# Antibody variants against yeast SYT1

The surface that this antibody Fv covered on SYT1, an Arf guanine nucleotide exchange factor from Saccharomyces cerevisiae, was mostly helical. Aromatic and aliphatic side chains formed a hydrophobic patch, accompanied by several acidic residues on the helices and adjoining loops.

Target sequence: SRRSSSIVNALSSFVNLRSSSLSSSRQQHLQQQQQLQQKLDVSLEDLPPVPAPEFSDSCKDFLIKLAPYGKFIGIILTEKDDEFKKNCLNYLLTNCFEFKNDPLDIALRKLLMFLELPKETQQIDRLIMAFSFAYYKAQKSYSKKKGIECPWSNADQVYFIAFSLLMLHTDYFNPNNKSKMTKHDFVDLVHNDKYSGGNEIPMAVLTYFYENVTAK

Starting Fv: VH: EVQLVQSGAEVKKPGASVKVSCKASGYVFKGYWIHWVRQAPGQGLEWIGGINPKWQTTKYRQKFQGRVTMTADTSTSTVYMELSSLRSEDTAVYYCARENRPTFSGTSPDGMDVWGQGTLVTVSS VL: DVQVTQSPSSLSASVGDRVTITCRSSQSLLYYLGYTYLSWYLHKPGKAPQLLIYEVSNRFSGVPDRFSGSGSGTDFTLTISSLQPEDFATYYCMQSDQLPYTFGQGTKVEIK

Here is the predicted structure of the unmutated complex.
């Protein structure tokens, strides 16, 4: 619906932040922009019908079948609450993305650079939940290898902070919003949460997130 | 203190509309879905729908689709539920309730922790 | 729509009794990544519903430990280990795994 499209439109600008990055050659940048423009004009319904999984397909087998759908893979894998598609999405996020060295804001930008957000809010929720699970596992595994404690308590905490970052971005960069979310408002949003562990996040980390998300 | 305060009781005739308000305080209003639940006399609780005030995204139970409109005014931290074409079976106490934590979908993993006091709407000829 | 059905519809019990209320869903409540969004509410006449248990078994803040929840799949249970006079109320389960959210029909607990 129009209201679901409004969420997607608000969140789409998050991906464009610093996407034209500081050090690339002009020719590579132009090629990326041309490819992105072509992909922005293509909708999922313009592509051939999505193949159904076969009984013997592994997640990898099915993802190979989905490769031609590019940025729409996230939409396809979250269309229903489907156990096989859920496993395929987890496989994709675990094996085709590198999150271990990334702060959460950067990891989220990587995700949304390559996968188009679904328009339906339940699909958005499934995608961000799956991302949060994969990110937490990557961070936990990396922390164990380095002999340090994982900075995250669980995947629910990651989801809550990812949601809060997207909320902050969409609020701060909305030109129609005269009363933008301050650092104090963002800290209150995160620290008043007693159920997802938001109150456990240090102020220095929240300051980092606020400054990075609101940077032009 | 997190609070939801609703508008007062209403008496309406069949065919009319009612608009119930729910004013939130004590938390970051934009971040949380607000749901509406009603209880008709002698009946159980029935979910009507919900709204996310940040994006004005709404979800309505099918039986109310076309008769219910939910809106949010972020400047006053107030949610409104308007129910039109009232029938006698719409007589009920109407509650607003907040999700325990914010989500994109309005799926409530932690339930609804803060409820308004309820608004009695009576529909009689 | 997912229907949830409570049993019993009403019961009478004495202070100190163990009370068990069941909630059965018309289909398995297994949200994305294995979460089960099944909650329990207490509702007294003239008051708003109060959250007791969320995500099957987690007690909400301030809820006495005599209240516990359990279950999986389609079958869920609320247990009051030692009924107190203030526990006289109607109890509702609710699923929020799928839209529309649905409540059980309620279980009225009366003190003998």
């Amino acid at each position: 619906s129009r209201r679901s499209s409004s969420i997607v439109n608000a969140l789409s600008s998050f991906v464009n932040l610093r996407s034209s990055s500081l050090s690339s050659s002009r020719q590579q940048h132009l090629q990326q922009q041309q490819q992105l423009q072509q992909k922005l004009d293509v909708s999922l319904e313009d592509l051939p019908p999505v193949p159904a999984p076969e009984f013997s397909d592994s997640c990898k087998d099915f993802l190979i079948k989905l490769a031609p759908y590019g940025k729409f893979i996230g939409i396809i894998l979250t269309e229903k609450d489907d156990e096989f598609k859920k496993n395929c999405l987890n496989y994709l996020l675990t094996n085709c993305f590198e999150f271990k060295n990334d702060p959460l804001d950067i990891a989220l930008r990587k995700l949304l650079m390559f996968l188009e957000l679904p328009k339906e809010t339940q699909q958005i929720d499934r995608l961000i939940m799956a991302f949060s699970f994969a990110y937490y596992k990557a961070q936990k595994s990396y922390s164990k290898k380095k002999g340090i404690e994982c900075p995250w308590s669980n995947a629910d905490q990651v989801y809550f902070i990812a949601f809060s970052l997207l909320m902050l971005h969409t609020d701060y960069f909305n030109p129609n919003n005269k009363s933008k979310m301050t650092k104090h408002d963002f800290v209150d949003l995160v620290h008043n949460d007693k159920y997802s562990g938001g109150n456990e996040i240090p102020m220095a980390v929240l300051t980092y997130f606020y400054e990075n998300v609101t940077a032009k | 203190e997190v609070q939801l305060v609703q508008s007062g009781a209403e008496v309406k005739k069949p065919g009319a509309s009612v608009k119930v308000s729910c004013k939130a305080s004590g938390y970051v209003f934009k971040g949380y879905w607000i749901h509406w639940v009603r209880q008709a006399p002698g009946q159980g609780l029935e979910w009507i729908g919900g709204i996310n005030p940040k994006w004005q995204t709404t979800k309505y139970r099918q039986k109310f689709q076309g008769r219910v409109t939910m809106t949010a005014d972020t400047s006053t931290s107030t949610v409104y539920m308007e129910l039109s074409s009232l029938r006698s079976e719409d007589t009920a106490v109407y509650y607003c309730a907040r999700e325990n934590r914010p989500t994109f979908s309005g799926t409530s993993p932690d339930g609804m922790d803060v409820w308004g006091q309820g608004t009695l709407v009576t529909v009689s000829s | 729509d997912v229907q949830v059905t409570q049993s019993p519809s009403s019961l009478s019990a004495s202070v100190g009794d163990r009370v068990t209320i069941t909630c059965r869903s018309s289909q398995s409540l297994l949200y994305y990544l294995g979460y089960t969004y099944l909650s329990w509410y207490l509702h007294k006449p003239g008051k708003a519903p109060q959250l007791l248990i969320y995500e099957v078994s987690n007690r909400f803040s301030g809820v006495p430990d005599r209240f516990s929840g359990s279950g999986s799949g389609t079958d869920f249970t609320l247990t009051i280990s030692s009924l107190q006079p203030e526990d006289f109320a109607t109890y509702y389960c609710m699923q929020s795994d799928q839209l529309p959210y649905t409540f059980g029909q309620g279980t009225k607990v009366e003190i003998k």

Residues are numbered sequentially along each chain, without an antibody numbering scheme. All structures and changes in binding described here came from computation, and none was measured.

In the starting design, heavy-chain Pro102 and Phe104 of CDR-H3 lay against the hydrophobic patch, which included target Tyr159, Phe160 and Phe163. CDR-H2 covered target Met167, and CDR-L1 gathered around target Met129. Basic heavy-chain residues formed salt bridges with target Glu120, Asp156 and Asp171.

## 1. Light-chain Tyr31→Trp

Predicted affinity fell when light-chain Tyr31→Trp was made in CDR-L1. The tyrosine had hydrogen-bonded to target Asp125 and rested against Met129. Tryptophan is bulkier and lacks the hydroxyl, so it may have fitted poorly, but the variant could not be placed reliably enough to tell. The starting design remained the best so far.

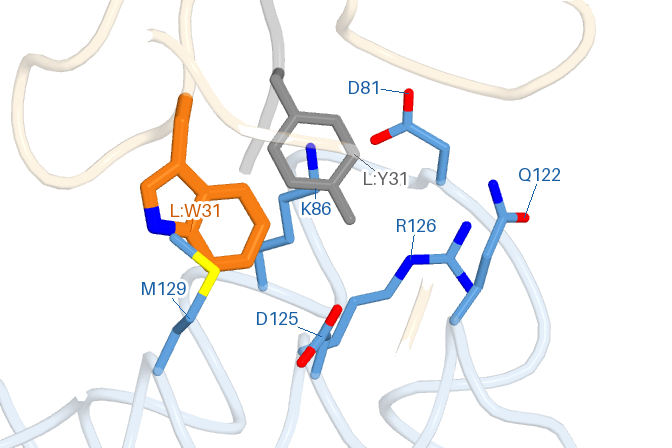
Light-chain Tyr31→Trp, with the old side chain in gray, the new one in orange, and target residues including Asp125, Arg126 and Met129 in blue. Here and below, any dashes link polar atoms that lie close in one sampled model; the text goes by what most predictions agree on, which may be fewer bonds.

## 2. Heavy-chain Asn100→Leu

Heavy-chain Asn100→Leu, in CDR-H3, left predicted affinity about the same. Leucine lay against target Tyr195 as asparagine had. Neighbouring heavy-chain Arg101 gained contacts with that tyrosine, while light-chain Leu33 lost touch with target Phe133. Extra hydrophobicity alone seemed to offer little here, and the replacement was not kept.

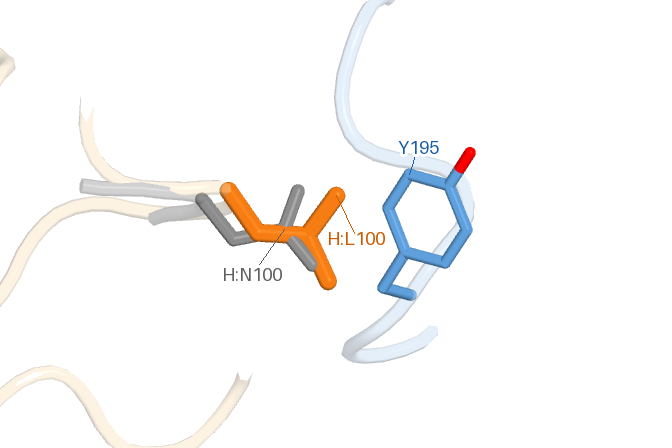
Heavy-chain Asn100→Leu beside target Tyr195.

## 3. Heavy-chain Asn100→Thr

With heavy-chain Asn100→Thr, predicted affinity rose. Threonine also touched target Tyr195, so the direct contact did not explain its advantage. Elsewhere, heavy-chain Ser105 gained a backbone hydrogen bond to target Asp125, although other contacts were lost, including the bond from heavy-chain Arg101 to target Ser196. Unlike asparagine and leucine, threonine branches at its beta carbon, which may have favored a useful loop conformation. This variant became the best design so far.

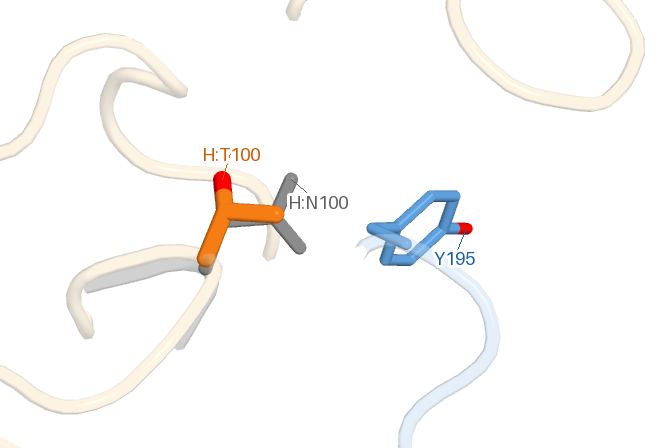
Heavy-chain Asn100→Thr beside target Tyr195.

## 4. Light-chain Tyr31→Thr

Light-chain Tyr31→Thr made little difference to predicted affinity. In the best design so far, the tyrosine lay against target Lys86, Arg126 and Met129, whereas threonine only grazed target Asp81. Adjacent light-chain Tyr32 gained packing and a backbone hydrogen bond with Asp81, perhaps making up for the missing ring. The position seemed to accept a smaller residue more readily than a larger one, but tyrosine was retained.

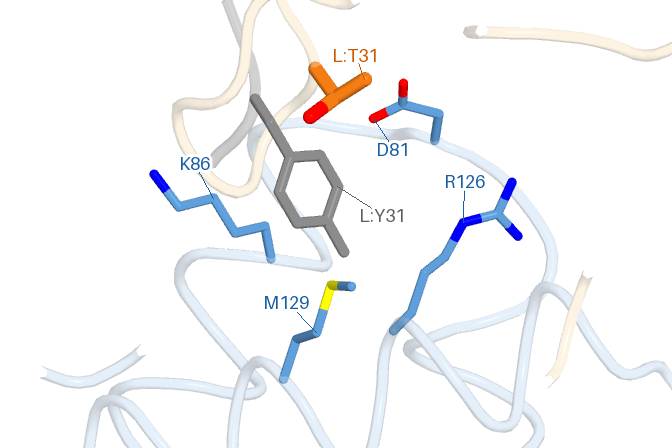
Light-chain Tyr31→Thr with target Asp81, Lys86, Arg126 and Met129.

## 5. Heavy-chain Val28→Glu

Predicted affinity fell sharply with heavy-chain Val28→Glu in CDR-H1. Valine had made a hydrophobic contact with target Leu189. The variant had no dependable modelled pose, so any explanation rests on the earlier structure. There, a carboxylate would have sat beside a leucine and near target Asp185 and Asp188, plausibly trading nonpolar packing for charge repulsion. Valine stayed.

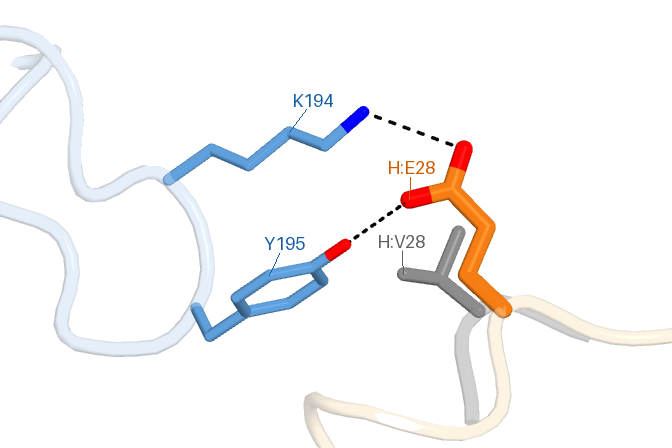
Heavy-chain Val28→Glu, with the old binder laid onto the new pose and target Lys194 and Tyr195 drawn.

## 6. Light-chain Asp97→Lys

The charge reversal light-chain Asp97→Lys, in CDR-L3, raised predicted affinity. The aspartate had sat close to target Asp81, putting two negative charges together, and lysine formed a salt bridge with that same residue. Turning repulsion into attraction was the likeliest reason for the gain, although CDR-H2 also added contacts with target Phe163 and Thr170, and light-chain Tyr35 lost its hydrogen bond to target Asp156. The lysine was carried forward alongside heavy-chain Thr100.

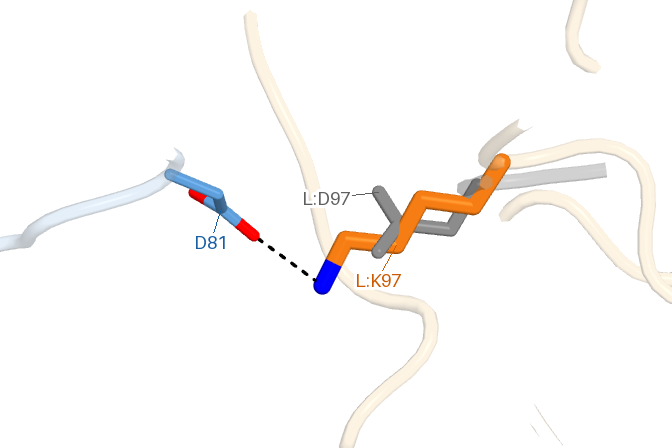
Light-chain Asp97→Lys beside target Asp81.

## 7. Heavy-chain Gly31→Phe

After heavy-chain Gly31→Phe in CDR-H1, predicted affinity was essentially unchanged. Glycine had scarcely reached target Phe163 and Met167, while the new ring packed against both, as well as Met181 and Leu189. However, heavy-chain Val28 lost contact with target Asp188, and heavy-chain Lys54 lost its packing on target Met167 and its bond to the Thr170 backbone. Filling this space may have cost the neighbours as much as it added. Glycine was kept.

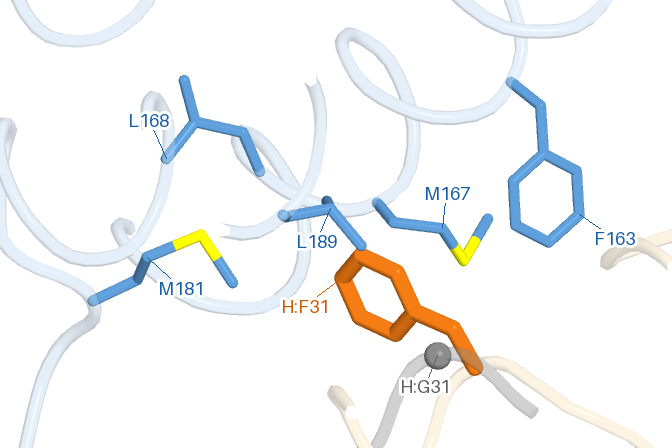
Heavy-chain Gly31→Phe among target Phe163, Met167, Leu168, Met181 and Leu189.

## 8. Heavy-chain Lys54→Thr

Heavy-chain Lys54→Thr, in CDR-H2, brought a rise in predicted affinity. Lysine had lain along target Met167, Thr170 and Asp171, bonding to the Thr170 backbone and forming a salt bridge with Asp171. Threonine kept only the packing against Met167 and Thr170.

Meanwhile, heavy-chain Lys30 gained packing on target Asp171 and a hydrogen bond to the backbone of target Ser179. Both lysines had paired with Asp171 at the start, so one may have been redundant, crowding the other and costly to strip of water. The variant became the best design so far.

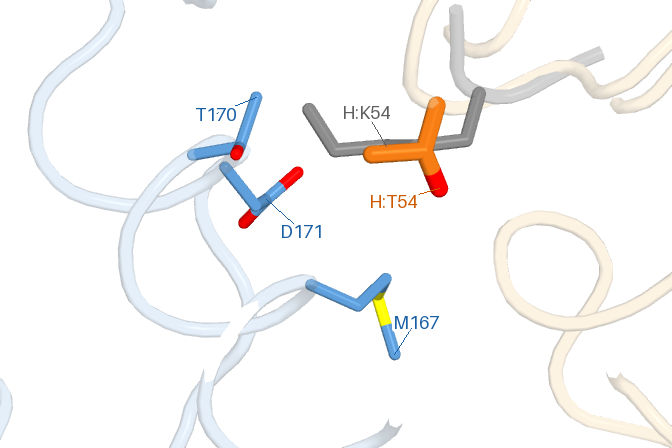
Heavy-chain Lys54→Thr with target Met167, Thr170 and Asp171.

## 9. Light-chain Tyr32→Arg

Light-chain Tyr32→Arg, in CDR-L1, lowered predicted affinity. The ring had rested against target Lys86, Arg126 and Met129. Arginine kept Met129 and engaged target Asp125 through a salt bridge and a hydrogen bond to its backbone. At the same time, heavy-chain Phe104 lost its backbone bond to Asp125, and heavy-chain Ser105 lost packing on target Thr121 and Gln122. The new ion pair may have disturbed the hold of CDR-H3 while bringing positive charge near two basic target residues. Tyrosine was retained.

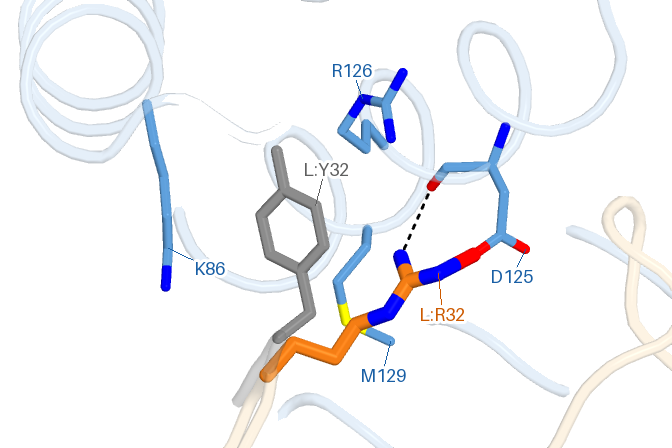
Light-chain Tyr32→Arg with target Lys86, Asp125, Arg126 and Met129.

## 10. Heavy-chain Thr58→Trp

Predicted affinity held roughly steady with heavy-chain Thr58→Trp in CDR-H2. Threonine had hardly touched target Arg3, and tryptophan packed against it. An indole can pair well with arginine, but this contact lay near the end of the target chain and may have been worth little. Heavy-chain Phe104 also lost contact with target Ile128. The replacement was set aside.

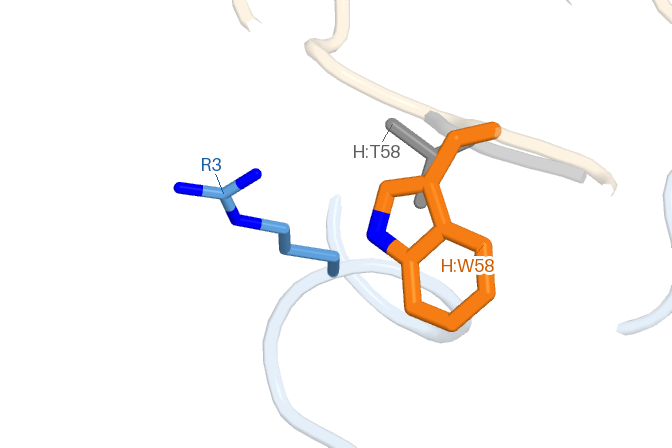
Heavy-chain Thr58→Trp beside target Arg3.

## 11. Heavy-chain Asp110→Tyr

Predicted affinity rose with heavy-chain Asp110→Tyr in CDR-H3. Aspartate had only brushed target Tyr195, whereas tyrosine packed against it and hydrogen-bonded to target Asp156. The new residue seemed to suit both partners, offering a ring to one and a hydroxyl to the other while removing negative charge near an acidic surface. Those gains apparently outweighed the loss of contacts between heavy-chain Arg101 and target Tyr195, and between light-chain Tyr35 and target Asp156. This variant became the best design so far.

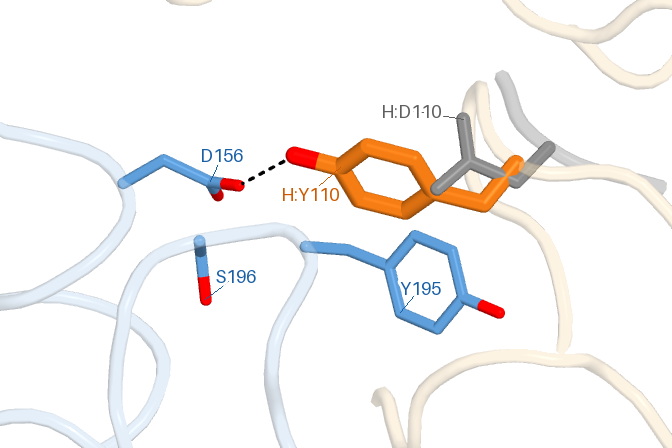
Heavy-chain Asp110→Tyr with target Asp156, Tyr195 and Ser196.

## 12. Heavy-chain Pro102→Tyr

A fall in predicted affinity followed heavy-chain Pro102→Tyr in CDR-H3. Proline had sat against target Phe160 and Phe163. Tyrosine kept both, reached target Met167 and Leu189, and hydrogen-bonded to Ser164. Yet heavy-chain Val28 lost its contacts with target Asp185 and Asp188, and heavy-chain Lys30 lost its bond to target Ser179. The larger ring may have displaced CDR-H1, and CDR-H3 may have needed the rigidity of proline, which stayed.

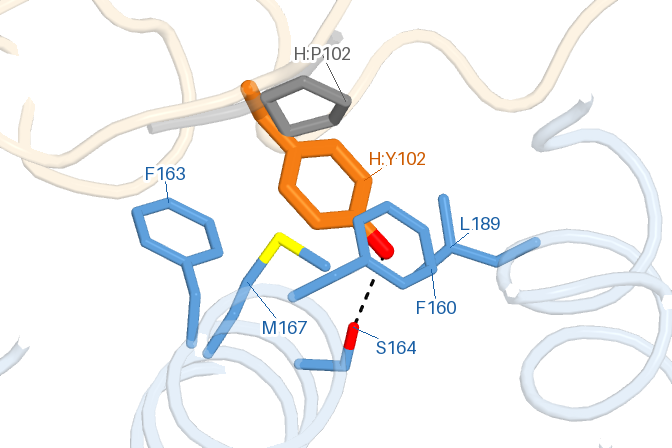
Heavy-chain Pro102→Tyr among target Phe160, Phe163, Ser164, Met167 and Leu189.

## 13. Heavy-chain Ser105→His

Heavy-chain Ser105→His, also in CDR-H3, produced no clear change in predicted affinity. Both residues touched target Thr121 and Gln122 and made a backbone hydrogen bond to Asp125. Histidine exchanged serine's side-chain bond to Asp125 for one to Thr121, which looked like an even trade, although heavy-chain Phe104 also lost some packing. Serine was kept.

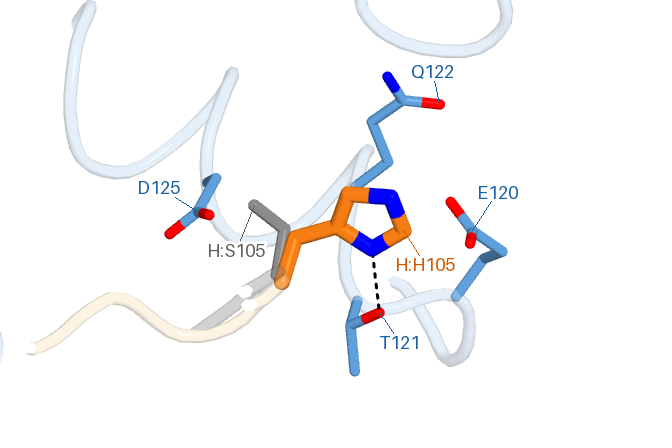
Heavy-chain Ser105→His with target Glu120, Thr121, Gln122 and Asp125.

## 14. Light-chain Leu33→Val

With light-chain Leu33→Val in CDR-L1, predicted affinity fell slightly. Leucine had spanned target Met129, Phe133, Ala155 and Asp156, while valine reached only Phe133 and Ala155. The small penalty was consistent with a side chain that remained hydrophobic but covered less surface. Leucine was retained.

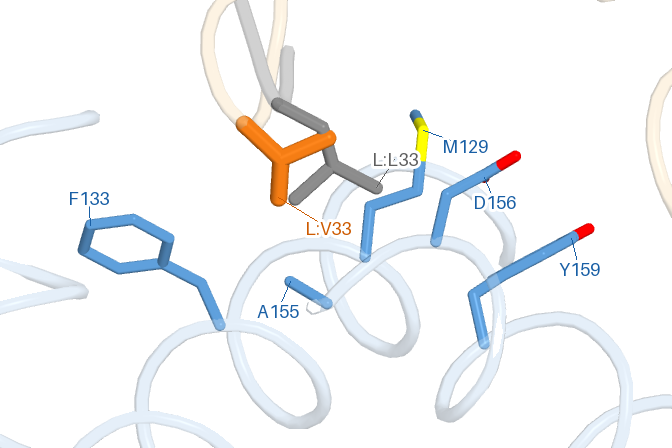
Light-chain Leu33→Val with target Met129, Phe133, Ala155, Asp156 and Tyr159.

## The final design and the target's preferences

The best design overall was variant 11, which combined heavy-chain Lys54→Thr, Asn100→Thr and Asp110→Tyr with light-chain Asp97→Lys. Its predicted affinity was far higher than that of the start, and its interface was modelled with confidence.

Final Fv: VH: EVQLVQSGAEVKKPGASVKVSCKASGYVFKGYWIHWVRQAPGQGLEWIGGINPTWQTTKYRQKFQGRVTMTADTSTSTVYMELSSLRSEDTAVYYCARETRPTFSGTSPYGMDVWGQGTLVTVSS VL: DVQVTQSPSSLSASVGDRVTITCRSSQSLLYYLGYTYLSWYLHKPGKAPQLLIYEVSNRFSGVPDRFSGSGSGTDFTLTISSLQPEDFATYYCMQSKQLPYTFGQGTKVEIK

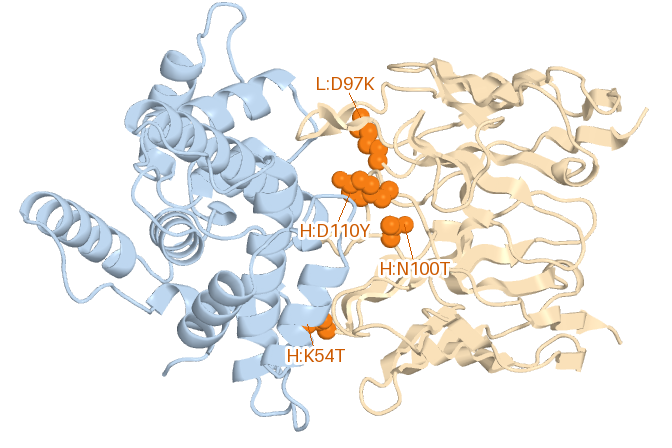
The whole final complex, with the target in pale blue, the binder in pale orange and the side chains that differ from the start as orange spheres.

The predictions favored an interface centred on CDR-H3. Heavy-chain Phe104, which was never varied, lay among target Ile124, Ile128, Tyr159, Phe163 and Leu166, and compact heavy-chain Pro102 covered target Phe160 and Phe163. Beside target Tyr195, the preferred heavy-chain residues were threonine at 100 and tyrosine at 110. Heavy-chain position 105 accepted either serine or histidine as a hydrogen-bonding residue.

Around that centre, the predictions favored nonpolar valine at heavy-chain 28, a short neutral side chain at heavy-chain 54, tyrosine at light-chain 32 and the reach of leucine at light-chain 33. Several target acids each had one basic partner: light-chain Lys97 met Asp81, and heavy-chain Lys30, Lys59 and Arg101 met Asp171, Glu120 and Asp156, respectively.

The choices to avoid, by these predictions, were acidic residues near the target's own acids, above all at heavy-chain 28, along with tryptophan at light-chain 31, arginine at light-chain 32 and tyrosine at heavy-chain 102. Large rings at heavy-chain 31 and 58 added contact without raising predicted affinity, so each new interaction had to be weighed against what the rest of the interface gave up.